# Designing an antibody Fv against a manganese transport regulator

The target is the manganese transport regulator from Candidatus Verstraetearchaeota.

Target sequence, possibly a single domain: MCFHMSYREHKNPEDYLEFIYLNSEESSKGLVKIKEISGALGVFPSTVTEMMQRLSEKGLVIRVDYEGVRLTETGRATAKAVLSRHRILECFFYQYLGMAPEEVSDEICGIEHHISERVLARLYEKLGRPKYCPHGKPIPMAHQEG

Starting Fv, numbered sequentially along each chain: VH: QVQLQESGPGLVKPSETLSLTCTVSGFDFSGNNVHWVRQAPGKGLEWLGVIFNVGLAHYNTPFTSRLTISVDTSKNQFSLKLSSVTAADTAVYYCARFNFNRDSHWGQGTLVTVSS VL: EIVLTQSPDFQSVTPKEKVTITCRASQSVGPLLHWYQQKPDQSPKLLIKHAKDLLSGIPSRFSGSGSGTDFTLTINSLEAEDAATYYCQQRYSYPFTFGQGTKLEIK

A model of the two together, with the target as the first chain:
Amino acid sequence: MCFHMSYREHKNPEDYLEFIYLNSEESSKGLVKIKEISGALGVFPSTVTEMMQRLSEKGLVIRVDYEGVRLTETGRATAKAVLSRHRILECFFYQYLGMAPEEVSDEICGIEHHISERVLARLYEKLGRPKYCPHGKPIPMAHQEG
Amino acid sequence: QVQLQESGPGLVKPSETLSLTCTVSGFDFSGNNVHWVRQAPGKGLEWLGVIFNVGLAHYNTPFTSRLTISVDTSKNQFSLKLSSVTAADTAVYYCARFNFNRDSHWGQGTLVTVSS
Amino acid sequence: EIVLTQSPDFQSVTPKEKVTITCRASQSVGPLLHWYQQKPDQSPKLLIKHAKDLLSGIPSRFSGSGSGTDFTLTINSLEAEDAATYYCQQRYSYPFTFGQGTKLEIK
Repeated sequence: MCFHMSYREHKNPEDYLEFIYLNSEESSKGLVKIKEISGALGVFPSTVTEMMQRLSEKGLVIRVDYEGVRLTETGRATAKAVLSRHRILECFFYQYLGMAPEEVSDEICGIEHHISERVLARLYEKLGRPKYCPHGKPIPMAHQEG
Repeated sequence: QVQLQESGPGLVKPSETLSLTCTVSGFDFSGNNVHWVRQAPGKGLEWLGVIFNVGLAHYNTPFTSRLTISVDTSKNQFSLKLSSVTAADTAVYYCARFNFNRDSHWGQGTLVTVSS
Repeated sequence: EIVLTQSPDFQSVTPKEKVTITCRASQSVGPLLHWYQQKPDQSPKLLIKHAKDLLSGIPSRFSGSGSGTDFTLTINSLEAEDAATYYCQQRYSYPFTFGQGTKLEIK
């Protein structure tokens, strides 16, 4: 996953949404703490706080004083789309290039923020609309109706 | 549609090198992978390895010292070489294309007998 | 290496009966377990991908279940043409591995 980079790197806003999505299922209130995000993404807590404010202004997260952040419904949908791009790209590298997700994590993390929905749809169809990534994790867009 | 065909000698002497070619055709060849699987008479399927047409290969652990899988993309041909063969290497050898999310495609298989 | 153990090794069955074949993995493979049918003198044919997903053209009497380590192939109302050897395969990690096979014969 895109979460294992050094502290001093800037992170795409979508990386924050993806992390919150993946870790909100483990909280009783769907909350993720600033410290958890900071540690996982390798960015300073002040940078996380600034990003959460920006995402809140866009209607993607809700800041809960003293407890953390959670996704709005729009934020959750955005995070699912990001995760779908990530996992579809993993399928591509695995199927056509024989490269495991671990080998191409940095490349996927770079590409996933820049691939358009139109291009992704063509890739998804070429792959046969996979339901799972190479490690057996669900691809959210394949499971929207079931 | 994807078709695979194994070819090579049916008889190989002990200690020599078994050499097979898999020729692949069909619209979905670009970015292809070819797996090699063998089946000794009356026995089960044994995965030997895979190569992708970019040249990346993975081998089953017992074969890493004896097995080489290669590709010639200009001819849509994949090759298997197994050195220092014994009677235990007698088997039907298949080449196959596995797809993560679609059907698999298999050649018809070719019997290779290792005998003096 | 992930070892797959099938049960039974052999089964003789009457047409129209239900047949169950199991596959147990030595470690979790999630849903990445596949089932093949191989008839005498033929290449293996993929029946089910990802534990449960029937391939196009495979009769609906075939079904798969399971995830993780325990998987089942079921044939509801066996037909004579189903006499074959059945293999499970994991594609979770290299090296890919097959189960030892289950031979199905018609009484």

All structures and binding effects described here are computed predictions, not laboratory measurements.

## Trial 1: heavy-chain S30T and F100S, light-chain Y92Q

For these mutations, the predicted binding verdict is strongly unfavorable compared with the starting design, which remains the template.

In the template, heavy-chain Phe100 in CDR-H3 nestles among target Cys91, Tyr94, Pro130, Tyr132, Cys133 and Pro134. Light-chain Tyr92 rests against target His135, while heavy-chain Ser30 has no lasting partner. The mutant cannot be placed reliably on the target. Losing the phenylalanine ring is a plausible cause, since serine is too small and polar to fill its place, but that change is not isolated.

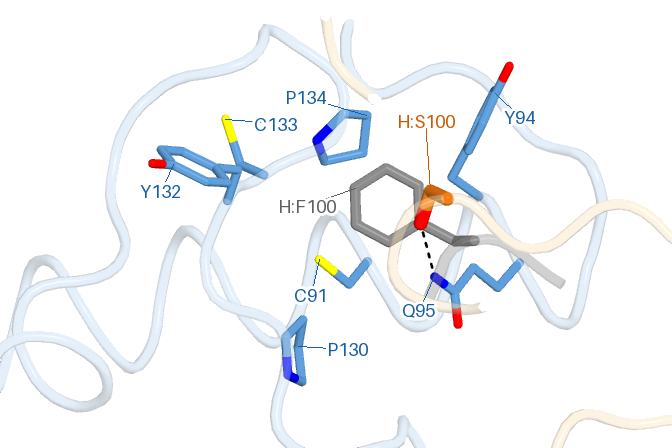
Heavy-chain F100S, with the old side chain in gray, the new one in orange, and target residues including Cys91, Tyr94 and Pro134 in blue. In every panel, a dashed line is a polar contact in that particular model; the text follows the consensus of the predictions, so the two can differ.

## Trial 2: heavy-chain F52M and N99G, light-chain Y92V

With these mutations, the binder is expected to bind far less tightly, so the template stays.

Heavy-chain Phe52 in CDR-H2 originally covers target Leu97 and Gly98, and heavy-chain Asn99 grazes target Gln95. Again, no dependable complex emerges. Removing the rings of heavy-chain Phe52 and light-chain Tyr92 may sacrifice contact surface, and glycine may loosen CDR-H3.

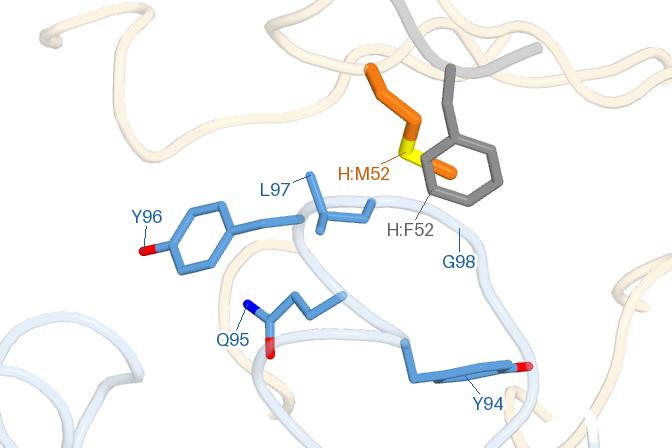
Heavy-chain F52M beside the target stretch from Tyr94 to Gly98.

## Trial 3: heavy-chain H58K and N99W

The predicted effect of this pair on binding is an improvement, and both mutations enter the template.

Where asparagine only brushed target Gln95, heavy-chain Trp99 lies against target Gln95, Tyr96 and Leu127. Heavy-chain Lys58 preserves the histidine's hydrogen bond to the target Gly98 backbone and also leans on that residue. Light-chain Tyr92 gains a backbone hydrogen bond to target Tyr94, while heavy-chain Leu56 and Arg102 let go of target Gly98 and Glu125, respectively. Burying a broad indole against these helical residues probably helps, though the lysine may share the credit.

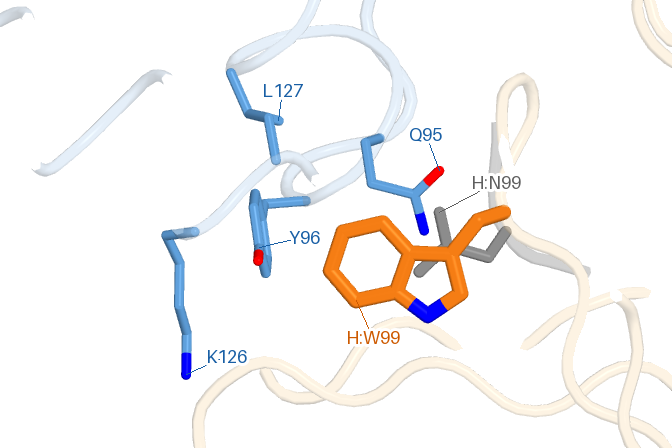
Heavy-chain N99W with target Gln95, Tyr96, Lys126 and Leu127.

## Trial 4: heavy-chain N101D, light-chain L55E and F96W

Against the template, the computed binding outcome is a gain, and all three mutations carry forward.

Light-chain Phe96 only skimmed target Tyr94, whereas tryptophan, with its ring NH, forms a hydrogen bond to it. Heavy-chain Asp101 gives up the asparagine's hydrogen bonds to the backbone of target Leu127 and Gly128 and sits loosely by target Pro130 and Lys131. Heavy-chain Arg102 takes over the bond to target Leu127. Light-chain position 55 makes no stable contact before or after. The tryptophan's bond is an appealing explanation, but it is not tested alone.

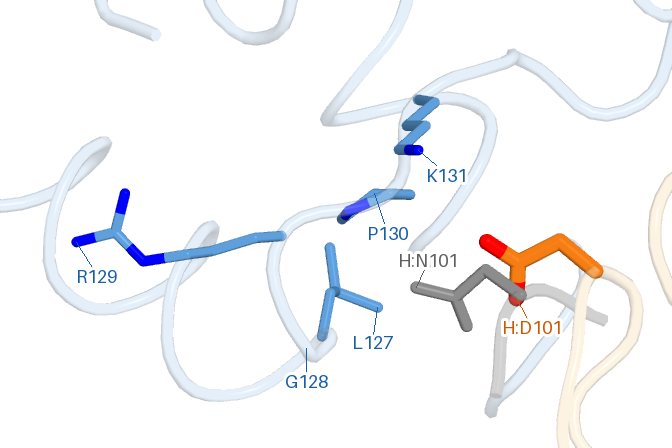
Heavy-chain N101D beside target Leu127 through Lys131.

## Trial 5: heavy-chain F100Y, light-chain P31L

These mutations appear to have little effect on predicted binding and are not kept.

Heavy-chain Tyr100 fills much the same space as phenylalanine and adds a hydrogen bond to the target Tyr132 backbone. Light-chain Leu31 retains the proline's contact with target Tyr132 but loses target Gly136, and the backbone bond from heavy-chain Phe98 to target Gln95 disappears. Small gains and losses may cancel.

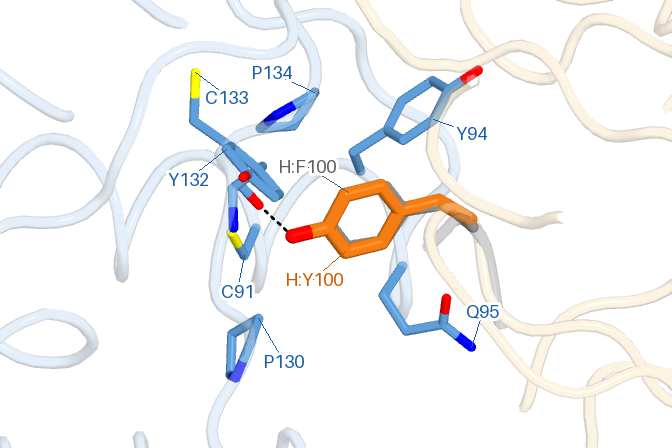
Heavy-chain F100Y among target Cys91, Tyr94, Tyr132 and Pro134.

## Trial 6: light-chain L32T

Looking at L32T, the modelled binding verdict is favorable, and it joins the template.

This CDR-L1 position switches its contact from target Pro134 to His135. Elsewhere, heavy-chain Ser30 gains a hydrogen bond to target Lys126, although CDR-H3 sheds some contacts, including those with target Tyr96 and Cys133. As the only mutation, L32T accounts for the gain, perhaps because a smaller, more polar side chain fits better beside the target histidine.

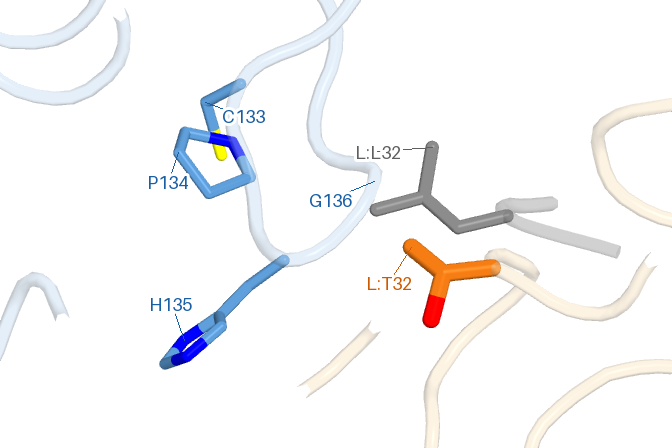
Light-chain L32T beside target Cys133, Pro134, His135 and Gly136.

## Trial 7: heavy-chain K58S, light-chain R91N and Y92F

With this set, the binder is expected to bind much less tightly, and the template is unchanged.

Heavy-chain Ser58 loses the lysine's hold on target Gly98, presumably for lack of reach. In light-chain CDR-L3, Asn91 keeps its backbone hydrogen bond to target Tyr94 and Phe92 still meets target His135, but positions 92 and 93 lose their backbone bonds to target Tyr94. Either the missing lysine or a shifted loop could explain the drop.

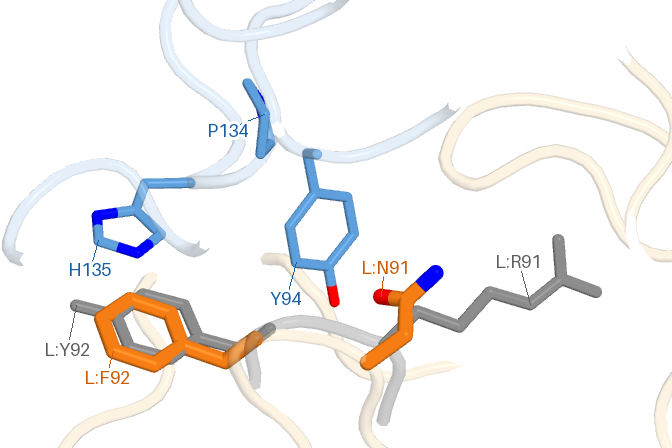
Light-chain Y92F and R91N with target Tyr94, Pro134 and His135.

## Trial 8: heavy-chain L56I, light-chain D53W and Y92I

The prediction for this combination is impaired binding, so it is dropped.

Light-chain Ile92 keeps the tyrosine's contacts, and light-chain Trp53, like the aspartate, only grazes target Tyr132. Heavy-chain Ile56 loses a marginal contact with target Leu97. These small differences explain little, although light-chain Thr32 also parts from target His135.

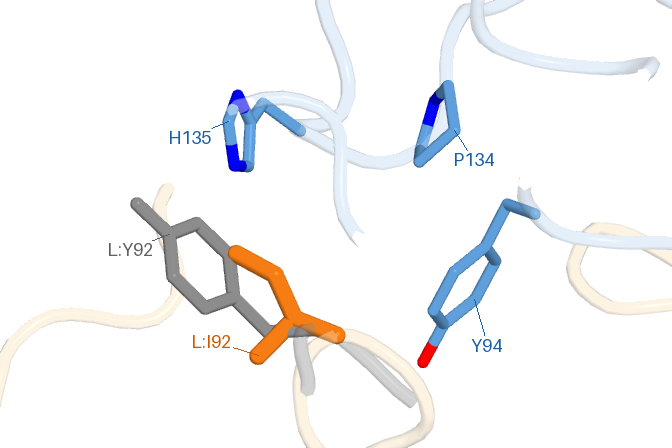
Light-chain Y92I with target Tyr94, Pro134 and His135.

## Trial 9: heavy-chain G31K

Relative to the template, the computed binding outcome for G31K is a wash, and glycine stays.

The lysine lies against target Lys126, but the glycine's backbone hydrogen bond to target Gln95 goes, as does the bond from heavy-chain Ser30 to target Lys126. The new contact may compensate, or those CDR-H1 bonds may contribute little.

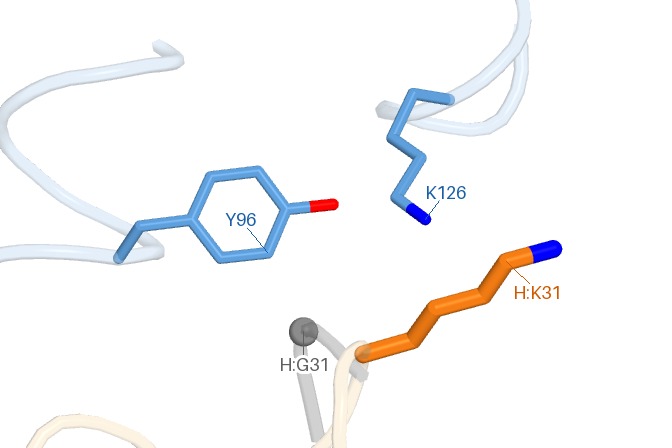
Heavy-chain G31K near target Tyr96 and Lys126.

## Trial 10: heavy-chain S30I

S30I appears to leave predicted binding about the same and is not adopted.

Isoleucine exchanges the serine's hydrogen bond to target Lys126 for a glancing contact with target Tyr96. That bond again looks dispensable, possibly because water can satisfy the lysine just as well.

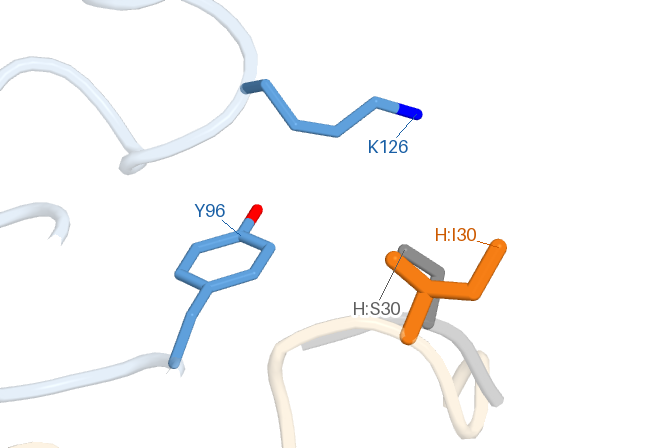
Heavy-chain S30I near target Tyr96 and Lys126.

## Trial 11: heavy-chain G31D and F52S, light-chain P31L

For this trio, the predicted binding verdict is unfavorable, and the template stands.

Heavy-chain Phe52 spans target Gln95 through Gly98 in the template, and serine holds none of that surface. Heavy-chain Asp31 loses the backbone bond to target Gln95, while light-chain Leu31 still touches target Gly136. Light-chain Thr32 trades target His135 for hydrogen bonds to the neighboring target backbone. Because position 31 of each chain has changed in neutral trials, the missing ring is the likeliest cause.

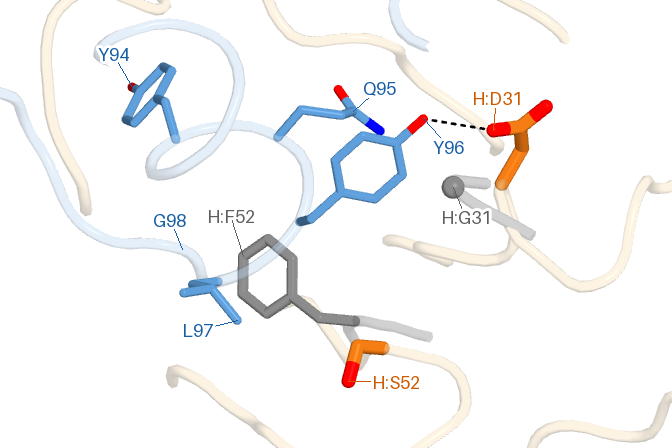
Heavy-chain F52S and G31D along target Tyr94 through Gly98.

## Trial 12: light-chain T32W and H50I

With this pair, the binder is expected to bind less tightly, and neither mutation is kept.

Light-chain Trp32 leaves target His135, spreads over target Tyr132, Pro134 and Gly136, and hydrogen-bonds to that proline's backbone. Light-chain Ile50 loses the histidine's contact with target Tyr132. The tryptophan's wider footprint seems not to repay those losses.

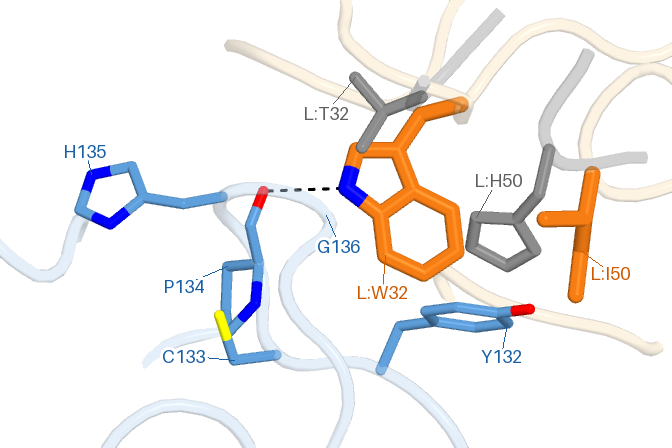
Light-chain T32W and H50I along target Tyr132 through Gly136.

## Trial 13: heavy-chain N33S, light-chain Y92R and S93N

The modelled effect of these mutations on binding is an impairment, so the template stays.

Light-chain Arg92 keeps the tyrosine's contacts, adding a salt bridge to target Glu102 and a hydrogen bond to target His135. However, heavy-chain Ser33 loses the asparagine's bond to the target Gln95 backbone, light-chain Asn93 loses the backbone bond to target Tyr94, and light-chain Thr32 leaves target His135. Charge pairs are costly to strip of water, so this one may be worth less than the lost contacts.

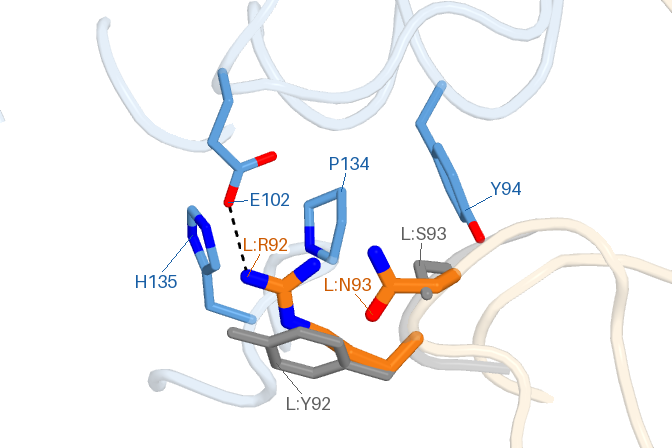
Light-chain Y92R and S93N with target Tyr94, Glu102 and His135.

## Trial 14: heavy-chain F100Y, light-chain T32R and H50V

This combination appears to impair predicted binding and is not carried forward.

Heavy-chain Tyr100 adds hydrogen bonds to the backbone of target Tyr132 and Cys133. Light-chain Arg32 moves from target His135 to Pro134 and Gly136, while light-chain Val50 still meets target Tyr132. Meanwhile, heavy-chain Trp99 and Arg102 release target Leu127, and light-chain Ser93 loses its bond to target Tyr94. Since F100Y was part of a neutral trial, the light-chain mutations are the stronger suspects.

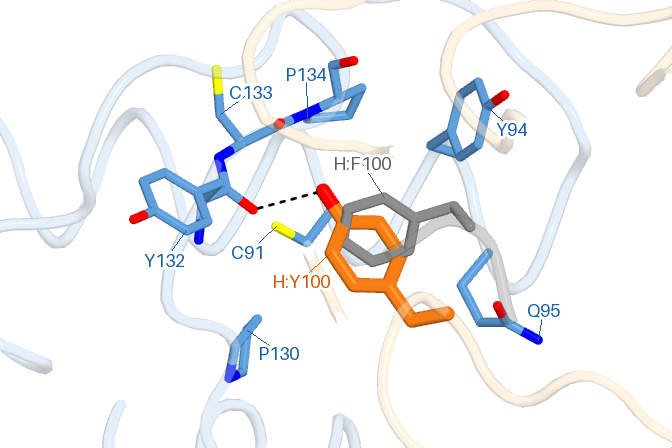
Heavy-chain F100Y among target Tyr94, Gln95, Tyr132, Cys133 and Pro134.

## The best design

The template from trial 6 is the best overall and is predicted to bind far better than the start. It carries heavy-chain H58K, N99W and N101D, and light-chain L32T, L55E and F96W.

Final sequence: VH: QVQLQESGPGLVKPSETLSLTCTVSGFDFSGNNVHWVRQAPGKGLEWLGVIFNVGLAKYNTPFTSRLTISVDTSKNQFSLKLSSVTAADTAVYYCARFWFDRDSHWGQGTLVTVSS VL: EIVLTQSPDFQSVTPKEKVTITCRASQSVGPTLHWYQQKPDQSPKLLIKHAKDLESGIPSRFSGSGSGTDFTLTINSLEAEDAATYYCQQRYSYPWTFGQGTKLEIK

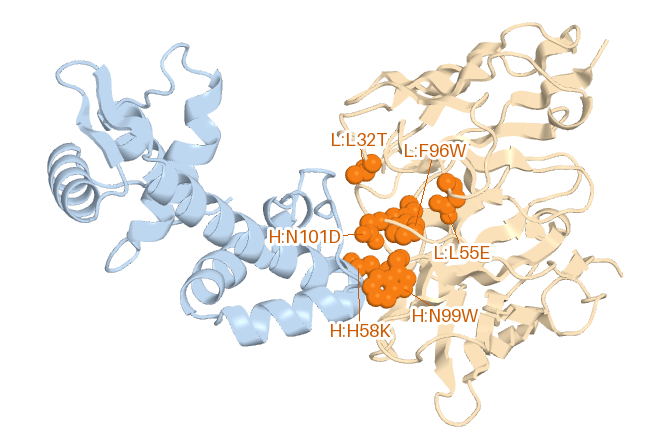
The final complex, with the target in pale blue, the binder in pale orange, and side chains that differ from the start as orange spheres.

## What this target wants

The predictions favor heavy-chain aromatics around the target helix bearing Tyr94 and Gln95. Heavy-chain Phe52 covers the helix end, Trp99 reaches across to target Leu127, and Phe100 sits between the helix and target Pro134, where tyrosine also seems tolerated.

Around this core, they favor polar side chains that reach the target backbone, namely heavy-chain Asn33, Lys58 and Arg102. Target Tyr94 is held by hydrogen bonds with light-chain Trp96 and the backbone of light-chain residues 91 to 93. Along the target loop, the favored design sets a small light-chain Thr32 against target His135 and light-chain His50 against target Tyr132. Heavy-chain positions 30 and 31 look permissive.

The predictions discourage shrinking the core aromatics, shortening heavy-chain Lys58, enlarging light-chain Thr32 and replacing light-chain Tyr92, although most of this evidence comes from combined mutations. They also argue against adding hydrogen bonds or salt bridges at the expense of the existing fit.